User: The target is a transglutaminase from Betaproteobacteria.

Target sequence: MALAAQAHGAKAISGWQALRPVLTAALVQGEVARLQAINDFFNRRIVFRDDVQVWGQIDYWASPFETMGKGEGDCEDFALAKYFSLRAVGVAASRLRLVYVRAQMGGPGGPVQAHMVLAYYAQPDADPLILDNLISELRPASRRPDLTPVFSFNADGLWQGTGVQSAGDPLARLSRWRDALAKARAEGFPP

Starting binder sequence: MTLREELYEEFKGMTPRERFDYLVEVHDELQKVKDPELKARYSERFRIMIYLYLAFKFGDDPQ

Predicted complex (target, then binder):
């Protein structure tokens, strides 16, 4: 991990130095405490930019060290960094989904936007806890009426909405997604 | 023209916002469908649309 951080510049090195004790402490805590610590870490450290200029003209599946090296990112960058960090501290992939949502912003009548959050399922049919770059509190999905899930995925598959029925694995054909998984693995994060 | 080719041509002519809105529209219609055969057809359409959405968004080969 230290050698991989060096490849992404001074902010990635300092990011890893700050993240490492958080991951070490999380390993000896219950899973909800791991969620809170990792959500807080990235929400405090990364500046939110809904701006293609962060990674050029097209959106980009950034690795955790790429995101920390830039110090800024969009909702996908936050969700992915949290996903891989939780995997590194032993949260099973089967308990995690990256969820594309329609987000109602600014209360009723406000604008609707595409957004991505990370969902944690204590069990397959649970009301999942939502890790969101827009708020610090972990809330169950039932307490997030502002979010409507559209589809979800993890390293193992894709789902329509947040259902239990897999939509197959169309992500296997997306070379950019496979590259992101490979980069995270090379940085020391399990897929 | 196959369903995949038809949807590719539709997505190609859209902005990123229009692609997301289209995906949401089909998702919402799928939730209302009760007929199993029609639901299966909408689910196939939706799966292809998710692939295209991500491919266009992240610069992958949409085909």
């Amino acid at each position: 991990m230290a050698l991989a951080a060096q490849a992404h510049g001074a902010k990635a090195i300092s990011g890893w130095q700050a993240l490492r004790p958080v991951l070490t402490a999380a390993l000896v805590q219950g899973e909800v405490a791991r969620l809170q610590a990792i959500n807080d870490f990235f929400n405090r450290r990364i500046v939110f930019r809904d701006d293609v200029q962060v990674w050029g003209q097209i959106d980009y599946w950034a690795s955790p060290f790429e995101t920390m090296g830039k110090g800024e990112g969009d909702c996908e960058d936050f969700a992915l960094a949290k996903y891989f960090s939780l995997r590194a501290v032993g949260v099973a992939a089967s308990r995690l989904r990256l969820v594309y949502v329609r987000a109602q912003m600014g209360g009723p009548g406000g604008p609707v936007q595409a957004h991505m959050v990370l969902a944690y399922y204590a069990q397959p049919d649970a009301d999942p806890l939502i890790l969101d770059n827009l708020i610090s509190e972990l809330r169950p999905a039932s307490r997030r009426p502002d979010l409507t899930p559209v589809f979800s995925f993890n390293a193992d598959g894709l789902w329509q909405g947040t259902g239990v029925q897999s939509a197959g694995d169309p992500l296997a054909r997306l070379s950019r997604w496979r590259d992101a998984l490979a980069k995270a693995r090379a940085e020391g994060f399990p897929p | 023209m196959t369903l995949r080719e038809e949807l590719y041509e539709e997505f190609k002519g859209m902005t990123p916002r229009e692609r997301f809105d289209y995906l949401v529209e089909v998702h919402d219609e799928l939730q209302k469908v009760k007929d199993p055969e029609l639901k299966a057809r909408y689910s196939e359409r939706f799966r292809i649309m998710i692939y295209l959405y991500l491919a266009f968004k992240f610069g992958d080969d949409p085909q």

All structures and binding effects here are computed, not measured.

Does swapping Q to G at binder position 31 give better affinity?

Reply: No, predicted affinity is about equal. Neither residue makes steady target contact from this spot in helix 2. The starting design remains the template, the best so far.

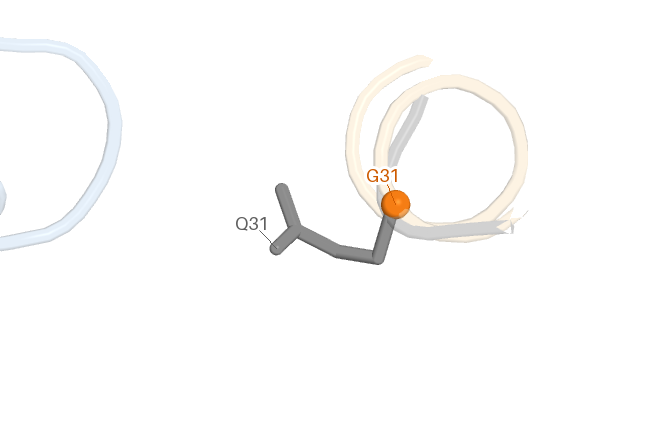
Q to G at position 31, with no target residue near enough to draw; close-ups show old side chains gray, new ones orange and target residues blue. Throughout, dashed lines are the polar contacts of just the one model drawn; some don't hold up in repeat predictions, and the text doesn't count them.

User: Could Y to F at position 51 tighten the hold?

Reply: No, the modelled hold stays similar, so the template stands. In helix 3, Y51 rests against target R173 and L174, while F51 meets P170 and L174. The hydroxyl seems dispensable.

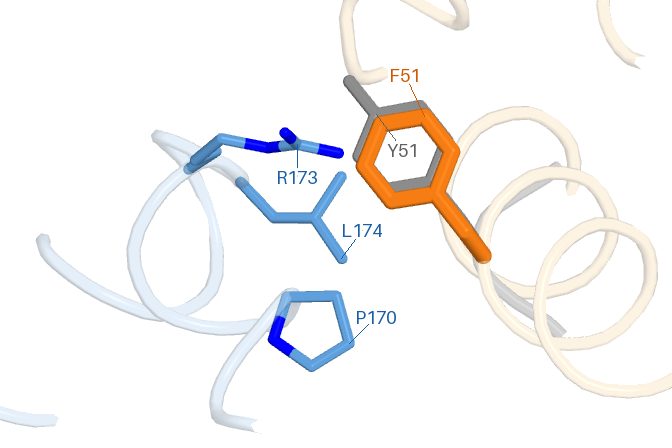
Y to F at position 51, with target P170, R173 and L174.

User: Does the binder stick better with R to L at position 4, V to L at 24 and L to D at 54?

Reply: No, predicted binding is far worse, and the candidate is dropped. It has no reliable placement, so its contacts are unknown. The template's L54 nestles among target Y100, F151 and L174. Burying a charge there is plausibly costly, though the other swaps may contribute.

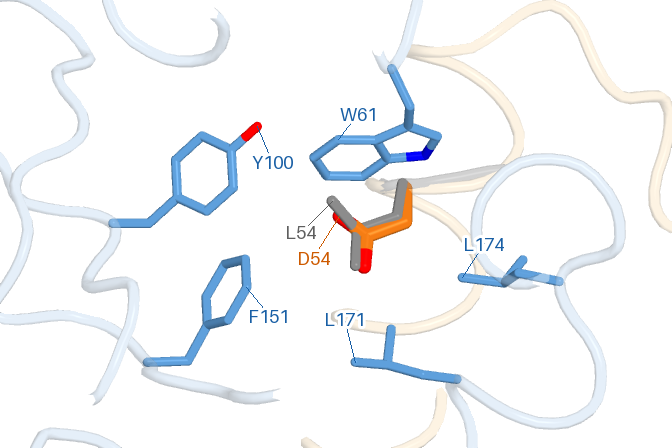
L to D at position 54, overlaid on the earlier pose, with target Y100, F151 and L174.

User: Is F to E at position 46, K to I at 57 and F to Y at 58 a gain or a loss?

Reply: Seemingly a large loss, so the template stays. E46 trades packing on target V150 and Q160 for a hydrogen bond to Q160. I57 cannot form lysine's salt bridges to target D59 and E76. Y58 keeps target W61 but leaves D59, Y60 and E76 for R176. Any of these could hurt.

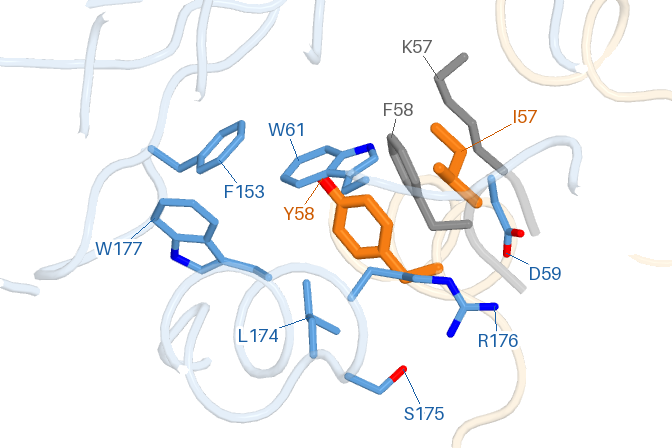
F to Y at position 58 and K to I at 57, with target D59, W61 and R176.

User: Is a candidate with L to M at position 30, L to P at 54 and F to V at 58 stronger?

Reply: No, it is predicted to be far weaker and is discarded. The pose changes: P54 meets target R102, V58 only grazes Q160, and M30 brushes D59 instead of Q160. Proline may distort helix 3, and valine lacks the ring that lay against target Y60 and W61.

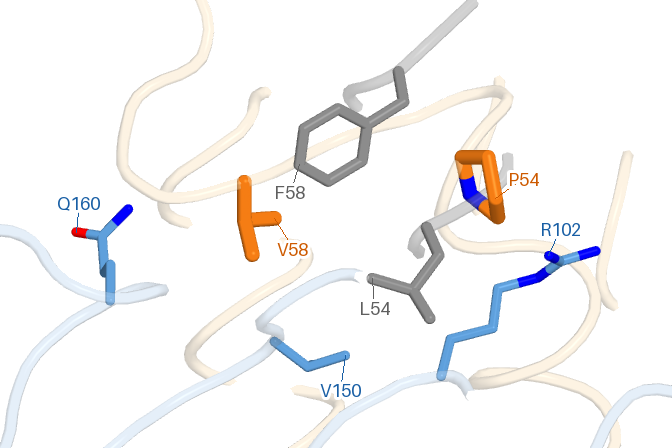
F to V at position 58 and L to P at 54, with the old binder overlaid on the new pose, near target R102 and Q160.

User: Any binding penalty from R to K at position 4?

Reply: None predicted, and no bonus either. Both put a positive charge in helix 1 near target R173, presumably with similar repulsion. The template keeps R4.

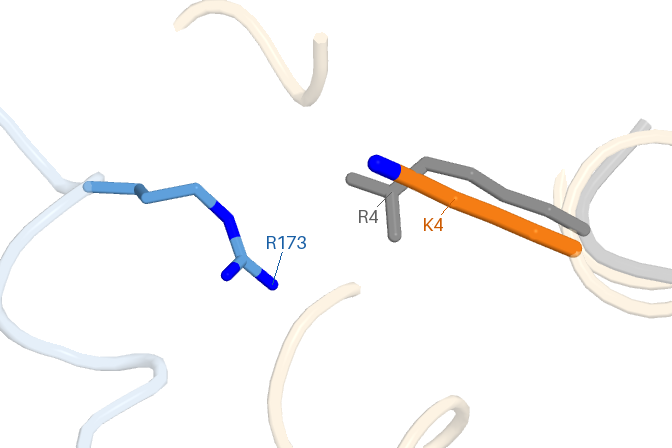
R to K at position 4, with target R173.

User: Does D to L at position 60 improve affinity?

Reply: No, computed affinity is far poorer, so D60 stays. This loop residue hydrogen-bonds to the target's S175 side chain and the backbone of S175 and R176. Leucine's side chain cannot accept hydrogen bonds and only skims that stretch, which likely explains the drop.

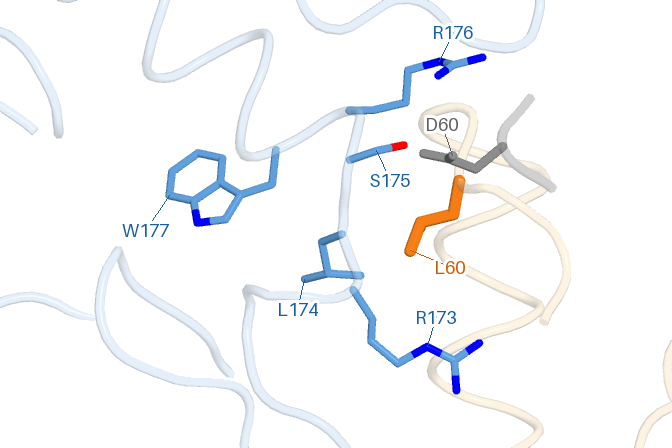
D to L at position 60, with target L174, S175 and R176.

User: Could V to S at position 24, L to W at 30 and I to V at 50 tighten the hold?

Reply: Yes, the predicted hold is tighter, and this becomes the template. S24 adds a hydrogen bond to target R102 and packing on V150. Where leucine hardly reached target Q160, the larger W30 hydrogen-bonds to it and lies against Q160 and Q165. V50 keeps isoleucine's contacts with target F151 and L158. The credit cannot be divided among them.

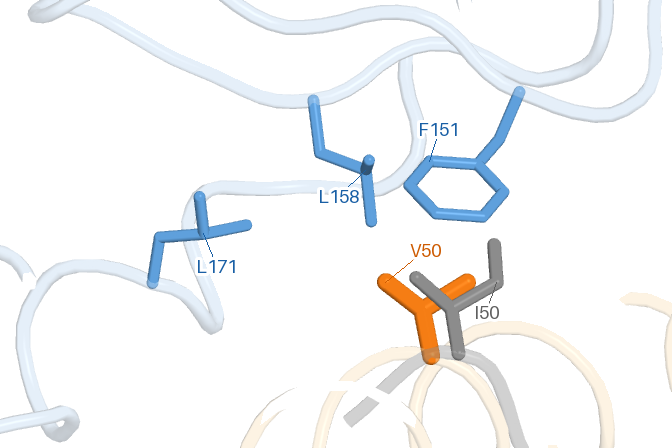
I to V at position 50, with target F151, L158 and L171.

User: Does it stick better with R to H at position 4, H to S at 27 and R to A at 47?

Reply: No, predicted binding stays roughly level, and the template is unchanged. S27 exchanges histidine's contacts with target V150 and Q160 for a hydrogen bond to the V150 backbone. H4 eases the charge clash with target R173, and position 47 makes only glancing contact either way. Small effects may cancel.

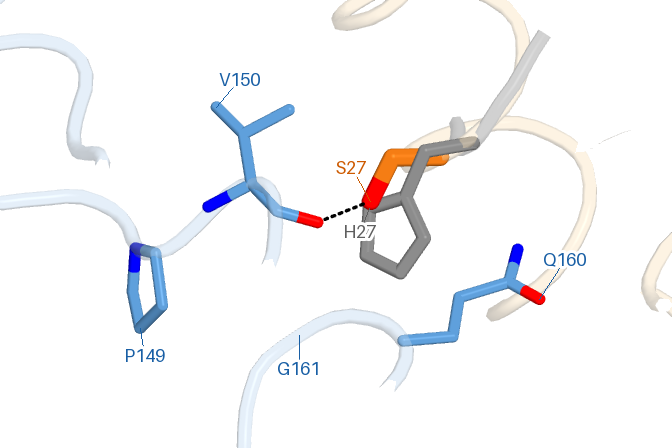
H to S at position 27, with target V150 and Q160.

User: Gain or loss from W to S at position 30, F to Y at 46 and K to M at 57?

Reply: A large predicted loss, so none is kept. S30 still hydrogen-bonds to target Q160 but loses the ring's packing. Y46 gains a bond to the target's V150 backbone but leaves F151. M57 still touches target Y100, yet has no charge to pair with D59 and E76.

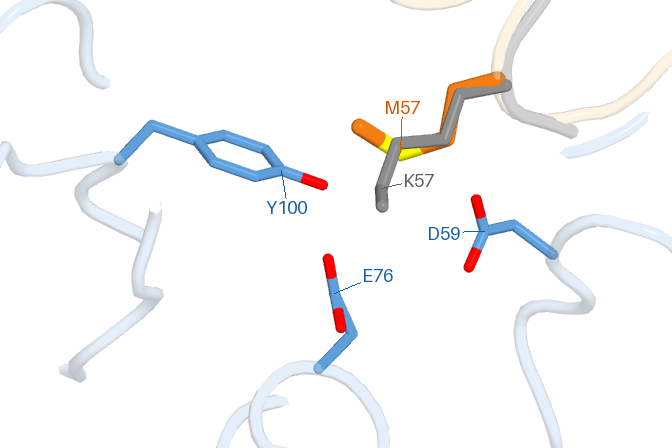
K to M at position 57, with target D59, E76 and Y100.

User: Is the candidate with S to R at position 43 stronger?

Reply: Yes, it is modelled as stronger and becomes the template. From helix 3, serine hydrogen-bonded to target Q160. Arginine instead bonds to the target's S166 backbone and lies against A167. Reaching that loop apparently outweighs the lost bonds to Q160, including one from binder W30.

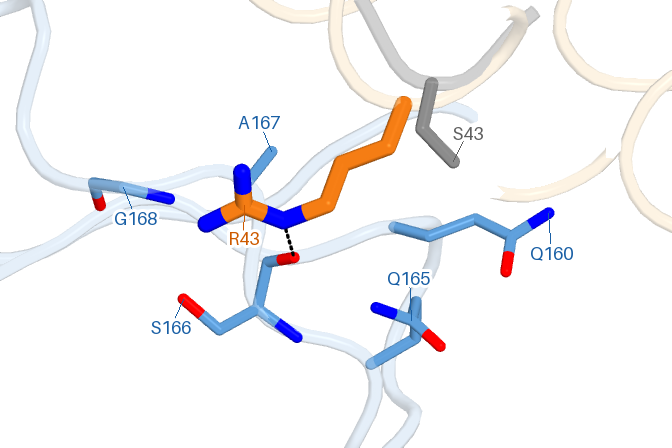
S to R at position 43, with target Q160, S166 and A167.

User: Any penalty from H to S at position 27 with D to E at 28?

Reply: None; it is a predicted bonus, and both enter the template. S27 hydrogen-bonds to target Q160 and the V150 backbone, while binder W30, Q31 and K39 gain contacts with target A167, Q160 and Q165, respectively. E28 gives up aspartate's salt bridge to target R102, and binder S24 loses its bond there. Helix 2 may settle closer around Q160, but S27 also appeared in an earlier tie, so it cannot take sole credit.

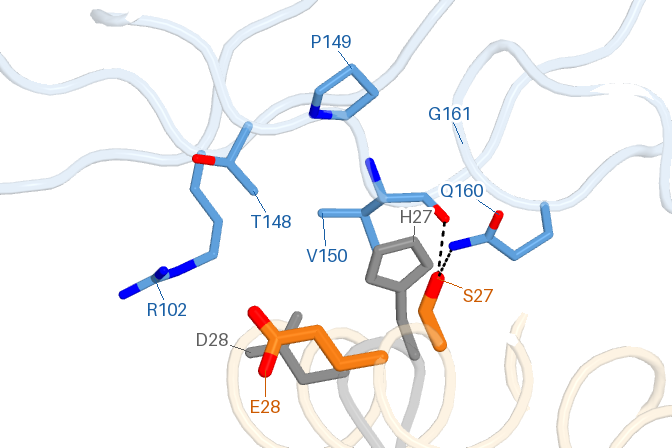
H to S at position 27 and D to E at 28, with target R102, V150 and Q160.

User: Does S to E at position 27 with F to Y at 46 give better affinity?

Reply: No, expected affinity is far poorer, and the template stands. The pose shifts, with E27 pairing with target R102 in place of serine's hydrogen bonds. F46 touched target F151, L158, W159, Q160 and A167, whereas Y46 retains only Q160. A hydroxyl may suit that largely nonpolar site poorly.

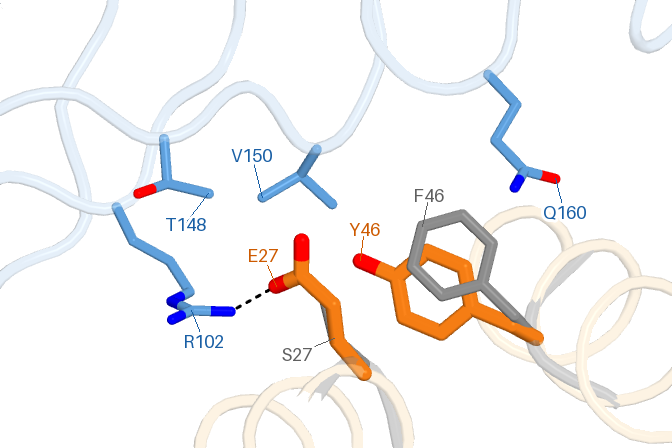
F to Y at position 46 and S to E at 27, with the old binder overlaid on the new pose, near target R102, V150 and Q160.

User: Could R to F at position 17 and Y to F at 53 tighten the hold?

Reply: No, the computed hold is similar, so neither is adopted. F17 replaces a hydrogen bond to the target's V112 backbone with packing on Q113. F53 meets target Y100 and F151 just as tyrosine does, suggesting the ring is what matters.

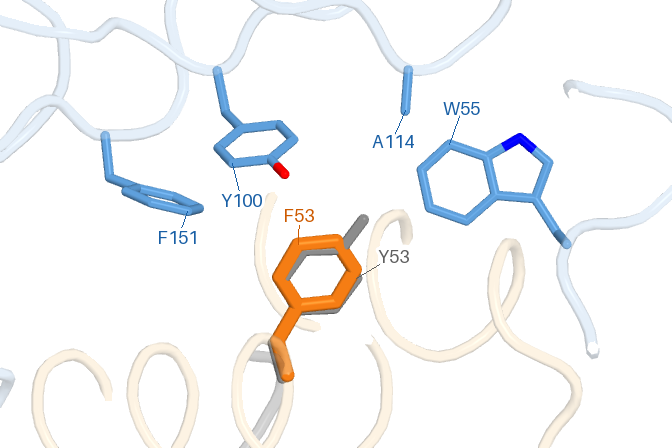
Y to F at position 53, with target Y100 and F151.

User: Does it stick better with W to Q at position 30?

Reply: No, predicted binding is far worse, so W30 stays. Tryptophan spans target Q160, Q165 and A167, while glutamine only brushes Q160. Binder S27, Q31 and K39 lose contacts too, so the broad ring probably steadies this whole patch.

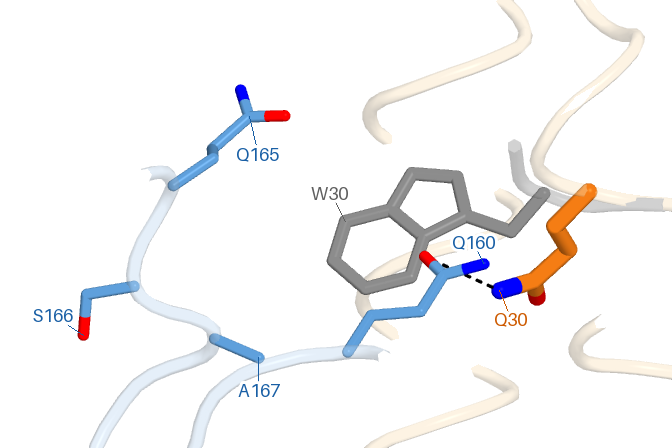
W to Q at position 30, with target Q160, Q165 and A167.

User: Is R to D at position 4, A to D at 55 and K to Q at 57 a gain or a loss?

Reply: A predicted loss, leaving the template in place. D4 removes the like charge near target R173, and position 55 hardly touches L174 either way. Q57 bonds to the target backbone at V54, G56 and I58 but forfeits the salt bridges to D59 and E76, a possible cause.

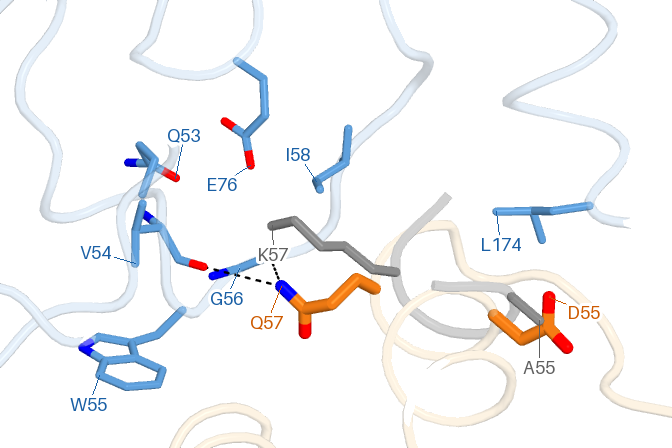
K to Q at position 57 and A to D at 55, with target V54, G56, I58, E76 and L174.

User: Is a candidate with S to I at position 27 and W to T at 30 stronger?

Reply: No, it is predicted to be far weaker and is dropped. Both new residues touch only target Q160. Serine's hydrogen bonds disappear, as does tryptophan's reach to target Q165 and A167.

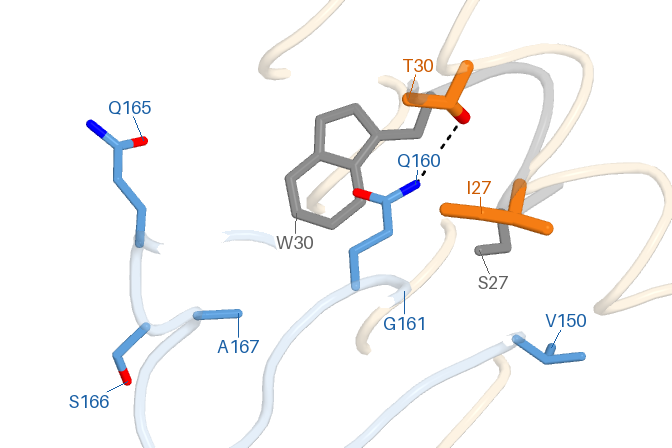
S to I at position 27 and W to T at 30, with target V150, Q160, Q165 and A167.

User: Which design is best overall, and what does this target want?

Reply: The best carries S24, S27, E28, W30, R43 and V50. It is predicted to bind far better than the start, with a confidently modelled interface.

Final sequence: MTLREELYEEFKGMTPRERFDYLSEVSEEWQKVKDPELKARYRERFRIMVYLYLAFKFGDDPQ

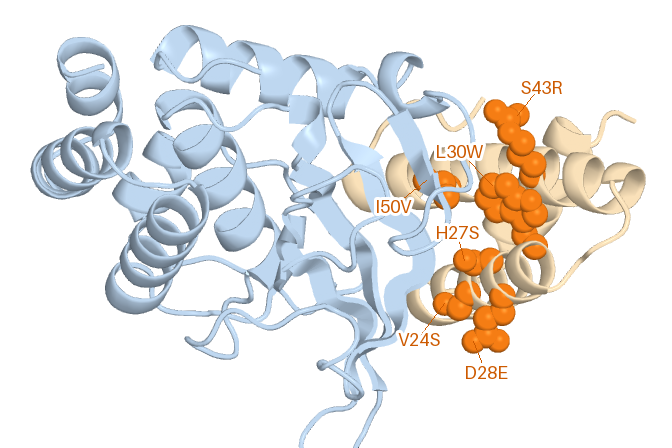
The final complex, with the target pale blue, the binder pale orange and side chains that differ from the start as orange spheres.

Single swaps give the clearest guidance. The predictions favor a broad ring at binder position 30 over target Q160 and Q165, a long hydrogen-bond donor at 43 reaching S166, and aspartate at 60 against S175 and R176.

With less certainty, they favor nonpolar binder residues F20, F46, V50, L54 and an aromatic at 53 over the target surface around Y100, F151 and L158. They also favor F58 against target W61, a positive charge at 57 for D59 and E76, and small polar residues at 24 and 27 beside V150. Binder positions 4, 17 and 51 appear more forgiving.

The predictions argue against shrinking binder W30, making D60 nonpolar or neutralizing K57, and against a charge or proline at 54 or added polarity at 46.